Tuning a helical minibinder against a putative Se/S carrier protein

The starting design is a 92-residue minibinder that rests its second and third helices against a putative Se/S carrier protein-like domain-containing protein from Eubacteriales. The target sequence may be just one domain of that protein. Every structure and binding verdict here comes from computation rather than experiment.

Target: MLYLMTFSSHFDAIFANRTLKSAGLDVRLMPVPRAVSASCGTCVCFPMKEGARPPEALWRRLVWERLYSQCDGVWTELARGPSRGGPC

Starting binder: SEERRREMFRYIREFREEARRRARRAESAPGLSKGDKRRFVRMSNARMESYARQFEEIVRRSDDLEEWDDVYGLMVGHIEQLDEAVEAVLNA

The two are predicted to dock like this:
């Protein structure tokens, strides 16, 4: 299963890339794909074994915006970091 | 090293120049109002300038070549994504 975690700053994204790689994950650092969001930003993308889940304690060390998983080419939002939600 | 760091700052300067050049192509979009074209260019330039400042700070405070490679790859990716956005606007 492929996971994608988004960030509002490149500082946070690069820190996450290094942190997740140190934990043994095969991480790719890249701009957020248009299929995930039409806006902008940076993300890390990493595969997990079937049935495996990223450790929540590891995510708590990171500053992130949203988490997605991909199944059959479709991205589904799983979670959000702290949000200031706009009027919409 | 200092030589690699100077090279990275050169890449960031080129990133700024490329971003501005690519965004300006949207001014030729036949399907957008002059206001919409101007907004697209301003928003793109502001975003890419913000990115460039972040990249400079990372290169300035870190000696980690893997982080510098990350910065380079991100610059390439953002320019490619900008190209896609500009092409969409030109074809609108």
């Amino acid at each position: 299963m492929l996971y994608l975690m988004t960030f509002s700053s490149h500082f946070d994204a690069i820190f996450a890339n290094r942190t997740l790689k140190s934990a043994g994950l095969d991480v790719r650092l890249m701009p957020v794909p248009r299929a995930v969001s039409a806006s902008c930003g940076t993300c890390v993308c990493f595969p997990m074994k079937e049935g495996a889940r990223p450790p929540e304690a590891l995510w708590r060390r990171l500053v992130w915006e949203r988490l997605y998983s991909q199944c059959d080419g479709v991205w589904t939002e799983l979670a959000r970091g702290p949000s200031r939600g706009g009027p919409c | 090293s200092e030589e690699r760091r100077r090279e990275m700052f050169r890449y960031i300067r080129e990133f700024r120049e490329e971003a501005r050049r690519r965004a300006r192509r949207a001014e030729s979009a036949p399907g957008l109002s002059k206001g919409d074209k101007r907004r697209f260019v301003r928003m793109s330039n502001a975003r890419m300038e913000s990115y460039a400042r972040q990249f400079e700070e990372i290169v300035r405070r870190s000696d980690d070549l893997e982080e510098w490679d990350d910065v380079y790859g991100l610059m390439v990716g953002h320019i490619e994504q900008l190209d896609e956005a500009v092409e969409a606007v030109l074809n609108a």

On binder helix 2, Tyr51, Gln54, Phe55 and Ile58 gather around target His10, while Gln54, Glu57, Ile58 and Arg61 meet target Phe11. On helix 3, Leu74 and His78 also touch target His10 and cover the strand from target Leu29 to Pro31. The binder's acidic Asp64, Glu66 and Glu67 pair with target Arg18, and its Asp70 lies against target Ile14 and Leu29. Mutations are always in the binder, and each candidate is compared with the parent sequence, meaning the best design so far.

The first candidate is D64Q+E67L, and its predicted affinity stays level with the parent sequence. Both original side chains form salt bridges with target Arg18. Gln64 has no lasting contact, while Leu67 leans on Arg18 and gives up target Ile14. Binder Glu57 also leaves target Phe11. These two charge pairs seem dispensable, perhaps because binder Glu66 still offers one. Neither mutation is kept.

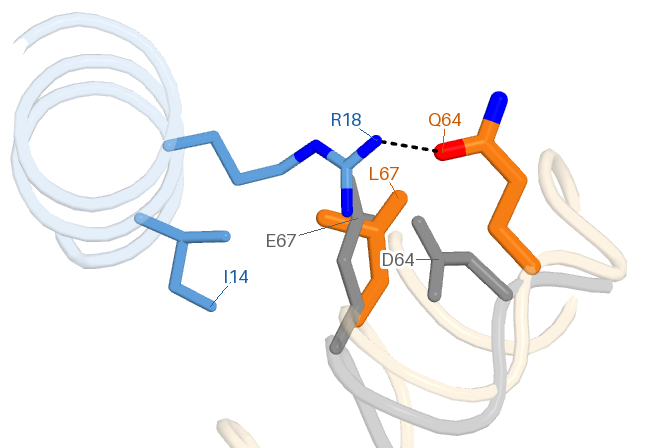
D64Q+E67L near target Ile14 and Arg18, with old side chains in gray, new ones in orange and target residues in blue. Dashes in these pictures mark polar contacts in a single prediction; the description keeps to bonds found in a majority of the models.

Computed against the parent sequence, R61K comes out flat for binding. Arg61 lies against target Phe11, whereas lysine keeps the charge but finds no consistent partner. That contact apparently contributes little, and the parent sequence stands.

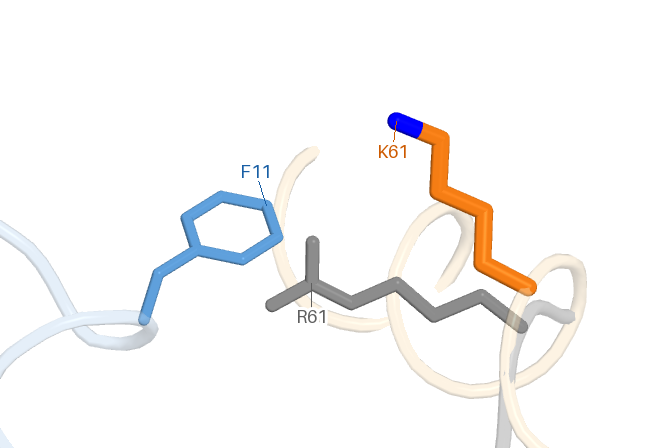
R61K beside target Phe11.

When F55Y+E67R is set against the parent sequence, its predicted binding is inferior. Phe55 originally touches target His10, and Glu67 meets target Ile14 and Arg18. The candidate cannot be placed reliably, so its contacts are unknown. An added hydroxyl near His10 or a positive charge facing Arg18 could each be responsible.

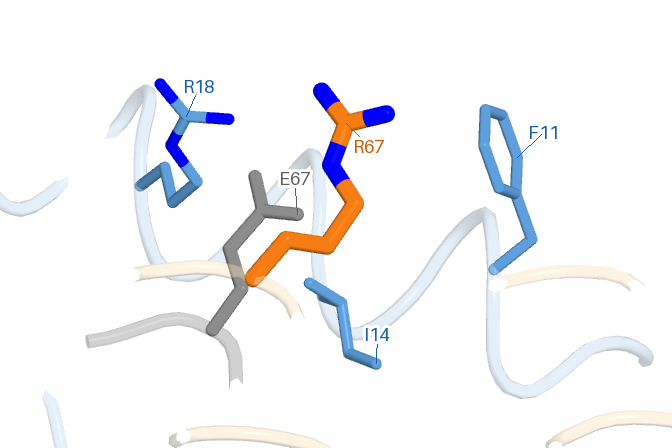
E67R with target Phe11, Ile14 and Arg18.

With I58F+G77A, predicted affinity falls below that of the parent sequence. Ile58 sits against target His10 and Phe11, and Gly77 just grazes target Pro31. Both replacements add bulk, so crowding is plausible, but there is no trustworthy model of the complex to show where.

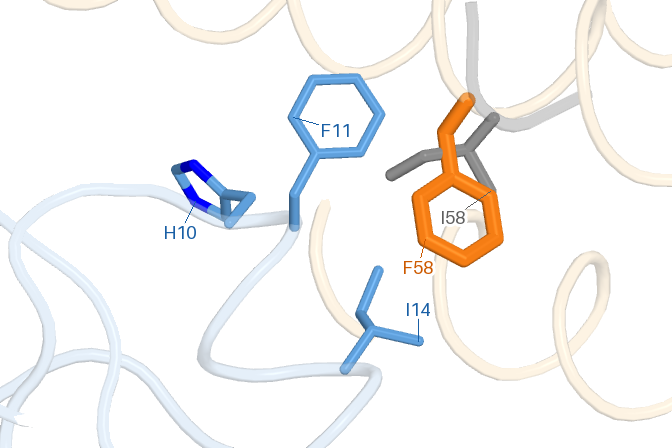
I58F with target His10, Phe11 and Ile14.

The computed outcome for Q54H+F55S is strongly negative for binding. In the parent sequence, Gln54 hydrogen-bonds to both the backbone and side chain of target His10, with Phe55 alongside. The candidate has no dependable docking position. Histidine may not reproduce the amide's geometry, and serine removes a large nonpolar surface.

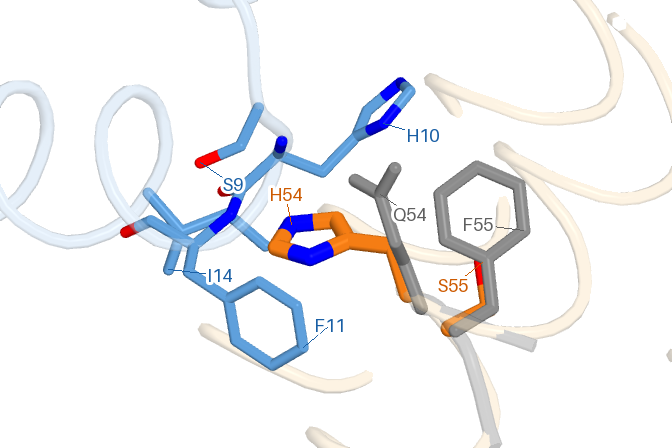
Q54H+F55S laid onto the parent's pose, with target Ser9, His10, Phe11 and Ile14.

Set against the parent sequence, M43E+Y51S is predicted to bind better. Position 43, in helix 2, has no regular target contact before or after. Tyr51 lies against target His10 and hydrogen-bonds to the backbone of target Gly41, whereas the much smaller Ser51 bonds directly to His10.

The neighbors adjust too. Binder Gln54 gives up its bond to the His10 side chain, keeps the backbone bond and gains contact with target Ser9. Binder His78 switches its hydrogen bond from His10 to target Thr42, and binder Leu74 loses touch with His10. Serine may allow a more comfortable fit around that histidine, although this pair alone cannot assign credit. Both mutations enter the parent sequence.

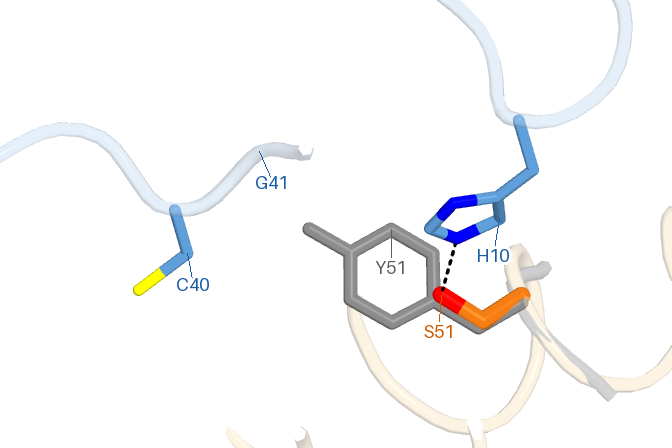
Y51S with target His10, Cys40 and Gly41.

For E67T+D70I, expected affinity is diminished relative to the new parent sequence. Thr67 replaces a salt bridge to target Arg18 with a hydrogen bond and no longer reaches target Ile14. Ile70 keeps Ile14 but loses target Leu29, and binder Leu74 loses target Met30. The cost could lie in the looser hold on the strand, the loss of two negative charges near Arg18, or both.

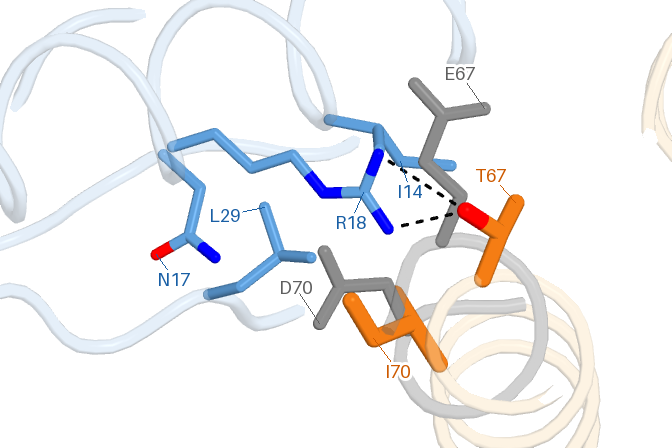
E67T+D70I with target Ile14, Asn17, Arg18 and Leu29.

Computed against the parent sequence, I58M+D70Y is far worse for binding. Ile58 normally meets target Phe11, and Asp70 fits against target Ile14 and Leu29. No reliable arrangement emerges for the candidate. A tyrosine ring may be too large for the aspartate's place, though the flexible methionine could also contribute.

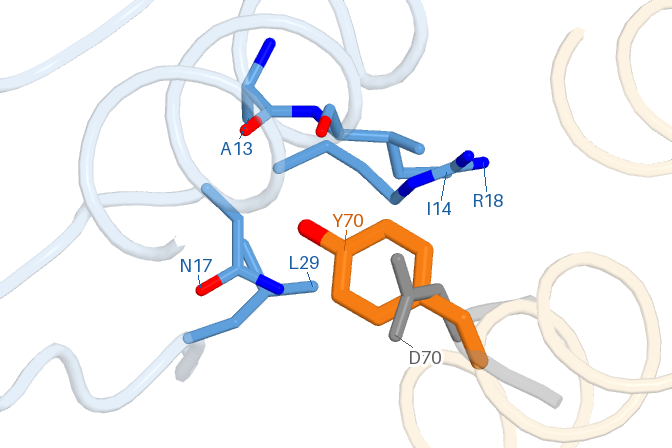
D70Y laid onto the parent's pose, with target Ala13, Ile14, Asn17, Arg18 and Leu29.

The I58Y+L74M candidate is compared with the parent sequence, and its modelled binding is greatly inferior. Leu74 nestles among target Ile14, Leu29, Met30 and Thr42, a largely nonpolar patch that may prefer its branched shape. Tyrosine at 58 again puts a ring beside target Phe11. With the candidate's placement uncertain, either explanation remains open.

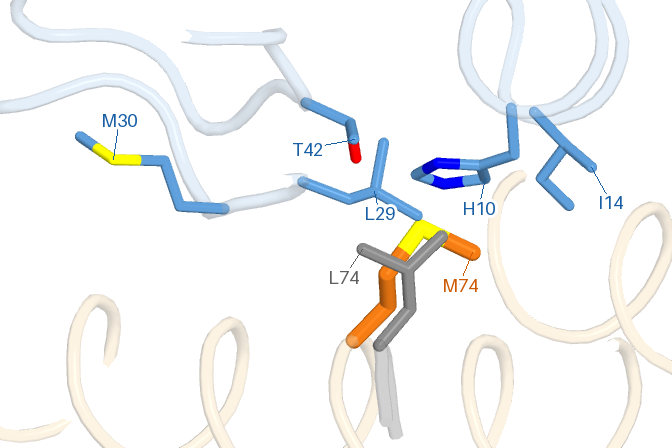
L74M with target His10, Ile14, Leu29, Met30 and Thr42.

With Q54M+F55L, predicted affinity drops far below the parent sequence. Gln54 spans target Ser9, His10 and Phe11 and bonds to the His10 backbone. Methionine is similar in length but lacks the amide, while leucine removes the aromatic ring next to His10. Those are plausible costs, although the new contacts cannot be established.

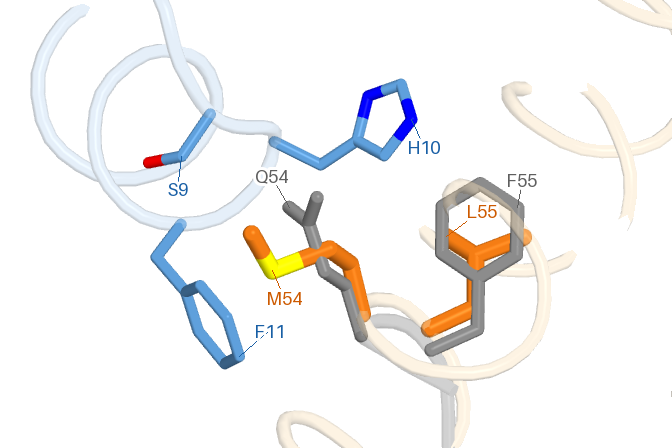
Q54M+F55L laid onto the parent's pose, with target Ser9, His10 and Phe11.

For E66R+D70R, the computed effect on binding is sharply negative. Glu66 has no persistent contact in this parent sequence, while Asp70 touches target Ile14 and Leu29. The candidate finds no convincing position. Turning two acids into long, positive side chains near target Arg18 probably brings repulsion and perhaps crowding.

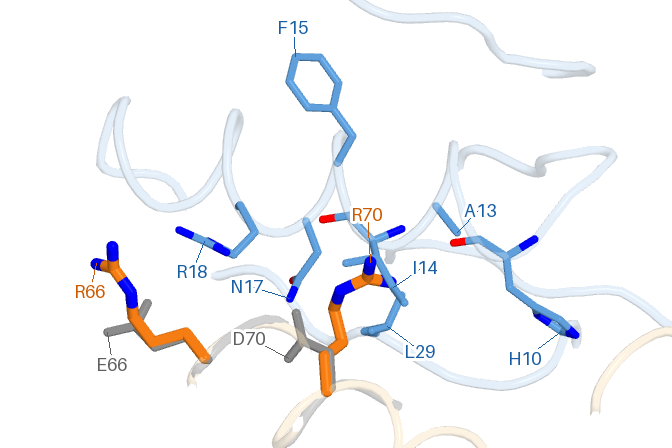
E66R+D70R laid onto the parent's pose, with target residues including Ile14, Asn17, Arg18 and Leu29.

Set against the parent sequence, S50D+R61K shows superior predicted binding. Neither serine nor aspartate at position 50 of helix 2 holds a target contact, and Lys61 again lets go of target Phe11, so the contacts do not explain the gain. The earlier neutral result for R61K hints at a role for Asp50, but that was in a different background and S50D is not tested alone. Both are carried forward.

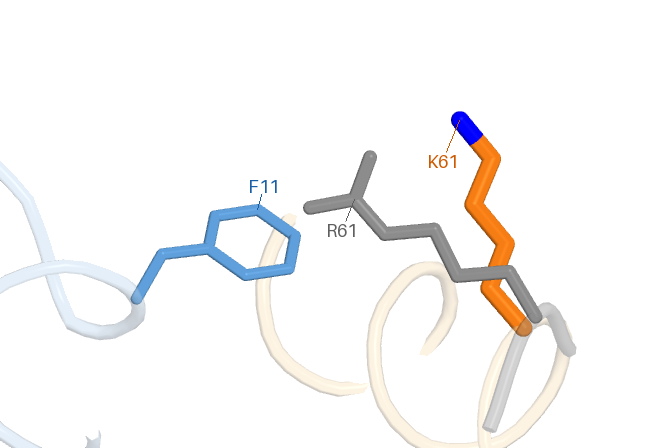
R61K next to target Phe11.

On its own, G77A lowers predicted affinity from the updated parent sequence. The added methyl group turns a glancing approach to target Pro31 into a real contact, and binder Gln81 now reaches Pro31 too. More contact is therefore not automatically better. One reading is that glycine lets helix 3 sit at a distance that even alanine disturbs. Gly77 stays.

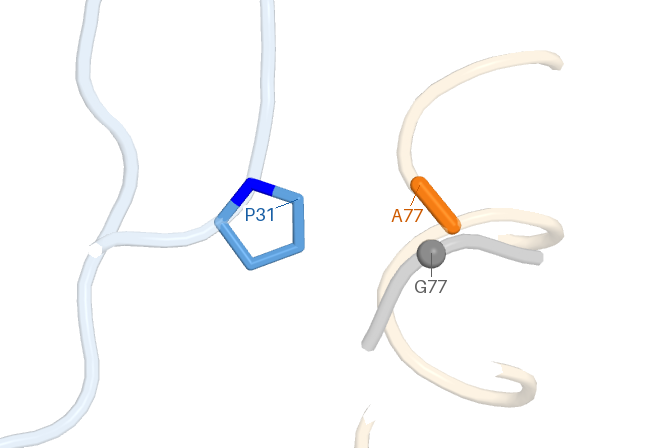
G77A beside target Pro31.

Computed against the parent sequence, Q54L+F55L is heavily unfavorable for binding. Gln54 touches target Ser9 and His10, with Phe55 also against His10, and the candidate yields no credible complex. Leucine's side chain cannot make Gln54's hydrogen bond to the target backbone, though the loss of the Phe55 ring again clouds the cause.

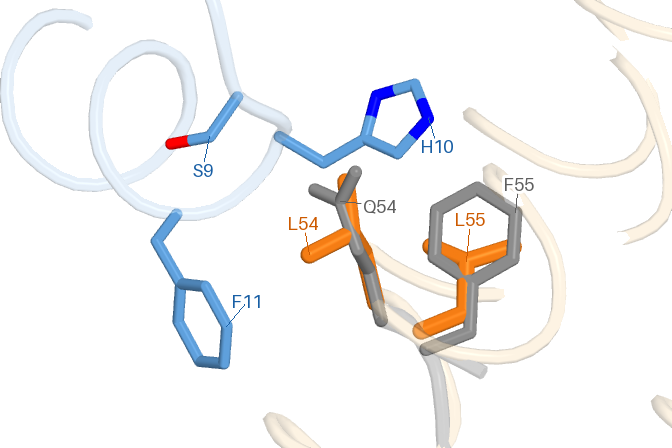
Q54L+F55L laid onto the parent's pose, with target Ser9, His10 and Phe11.

When Q54F is set against the parent sequence, predicted binding is far inferior. Here position 54 is isolated, and this one mutation leaves the binder without a well-defined placement. The likely reason is that a bulky ring can neither bond to the backbone of target His10 nor fit beside target Ser9 as glutamine does.

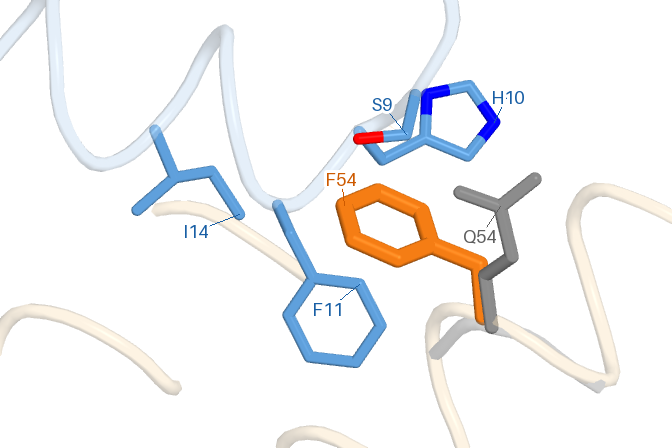
Q54F laid onto the parent's pose, with target Ser9, His10, Phe11 and Ile14.

For Q54V+E67W, expected affinity is greatly diminished from the parent sequence. Valine removes the amide that bonds to target His10, and tryptophan removes the charge that pairs with target Arg18. The resulting geometry is unresolved. Since small and large replacements at 54 both accompany steep losses, the missing amide is a reasonable suspect, though tryptophan may add its own penalty.

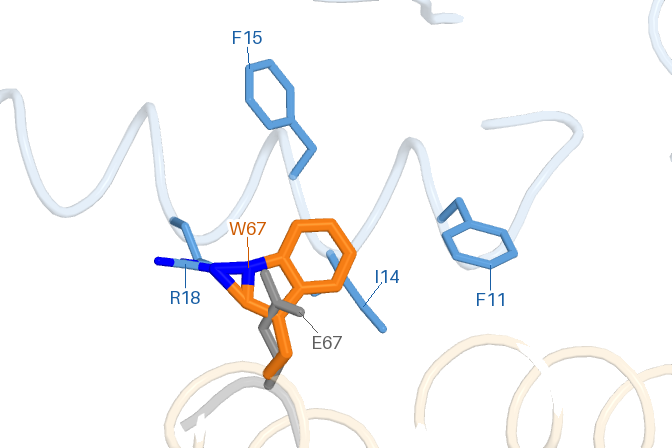
E67W with target Phe11, Ile14, Phe15 and Arg18.

The computed result for Q54F+D64G is a large loss of binding against the parent sequence. Glycine removes the binder loop's salt bridge to target Arg18, and again no reliable complex forms in the model. Q54F alone already does comparable harm, so this says little about position 64.

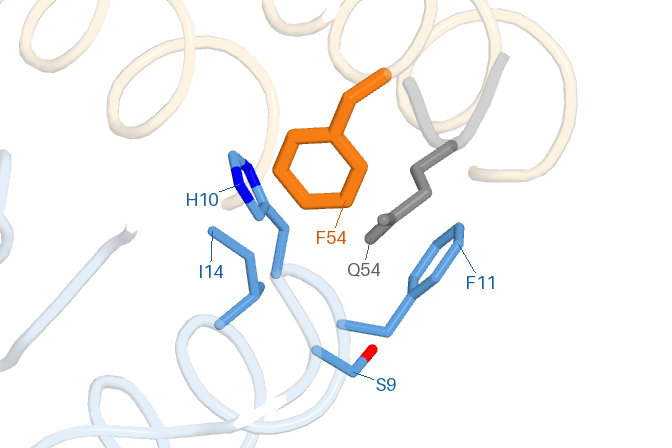
Q54F with target Ser9, His10, Phe11 and Ile14.

Compared with the parent sequence, the reversion S51Y has inferior predicted binding. Tyrosine regains the backbone bond to target Gly41, and binder Gln54 and His78 recover their bonds to the side chain of target His10. In exchange, Ser51's own bond to His10 disappears, His78 no longer nestles against that ring, and binder Glu66 loses its salt bridge to target Arg18. Because binder Glu43 is still present, this isolates a preference for serine over tyrosine at 51. Ser51 stays.

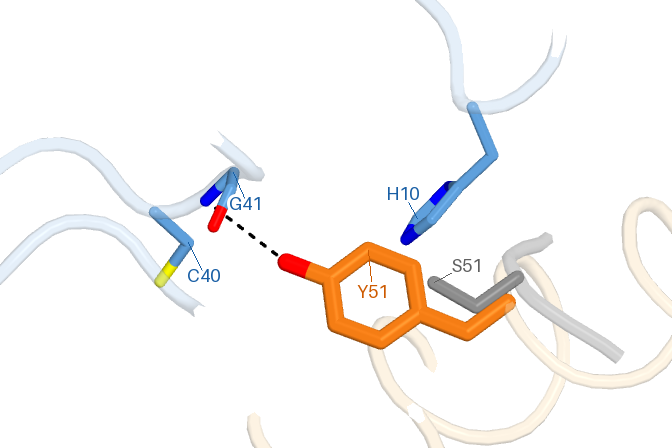
S51Y with target His10, Cys40 and Gly41.

With E67V, predicted affinity improves over the parent sequence. Position 67 trades its salt bridge to target Arg18 for a nonpolar contact with target Ile14. Binder Asp64 also releases Arg18, but binder Asp70 now pairs with it, and binder Ile58 gains contact with target His10. Compact valine seems to suit Ile14 while neighboring acids look after the charge. The earlier leucine and threonine at 67, each accompanied by another mutation, make no such contact. E67V is kept.

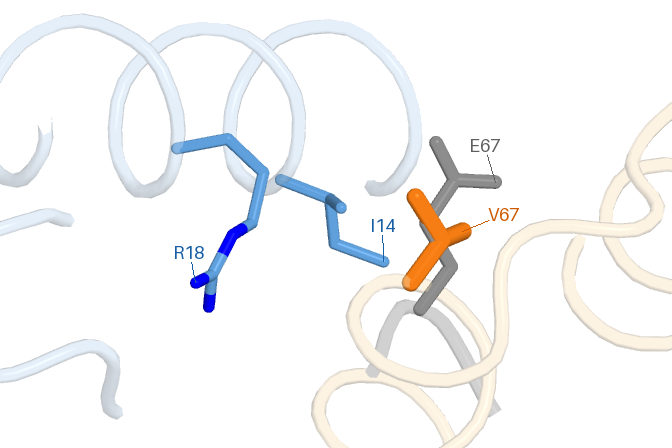
E67V with target Ile14 and Arg18.

The best design overall is thus M43E+S50D+Y51S+R61K+E67V. It is predicted to bind far better than the start, and its interface is modelled with confidence.

Final binder: SEERRREMFRYIREFREEARRRARRAESAPGLSKGDKRRFVRESNARMEDSARQFEEIVRKSDDLEVWDDVYGLMVGHIEQLDEAVEAVLNA

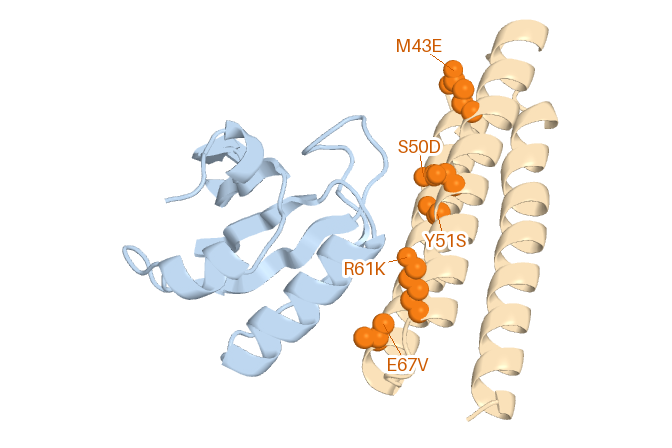
The whole final complex, with the target in pale blue, the binder in pale orange and side chains that differ from the start as orange spheres.

The predictions favor a binder built around target His10. That means a small hydrogen-bonding serine at binder position 51 and, above all, glutamine at 54 to reach the target backbone, since every candidate replacing it fares far worse. Binder Phe55 and Ile58 supply nonpolar surface around target His10 and Phe11, and binder Leu74 covers the patch by target Leu29 and Met30. These three look worth keeping, although they are only ever changed alongside something else. Binder Arg47, His78 and Gln81 contact target Cys40, Thr42 and Val32 respectively, but alternatives there are untested.

Near target Ile14 and Arg18, the predictions favor a compact hydrophobic residue at binder position 67, flanked by acids at 66 and 70. Opposite target Pro31, they prefer glycine at 77 to alanine. The things to avoid in the binder are losing the amide at 54, tyrosine at 51 and, on the less certain evidence of paired mutations, aromatic rings at 58 or 70 and positive charges facing target Arg18.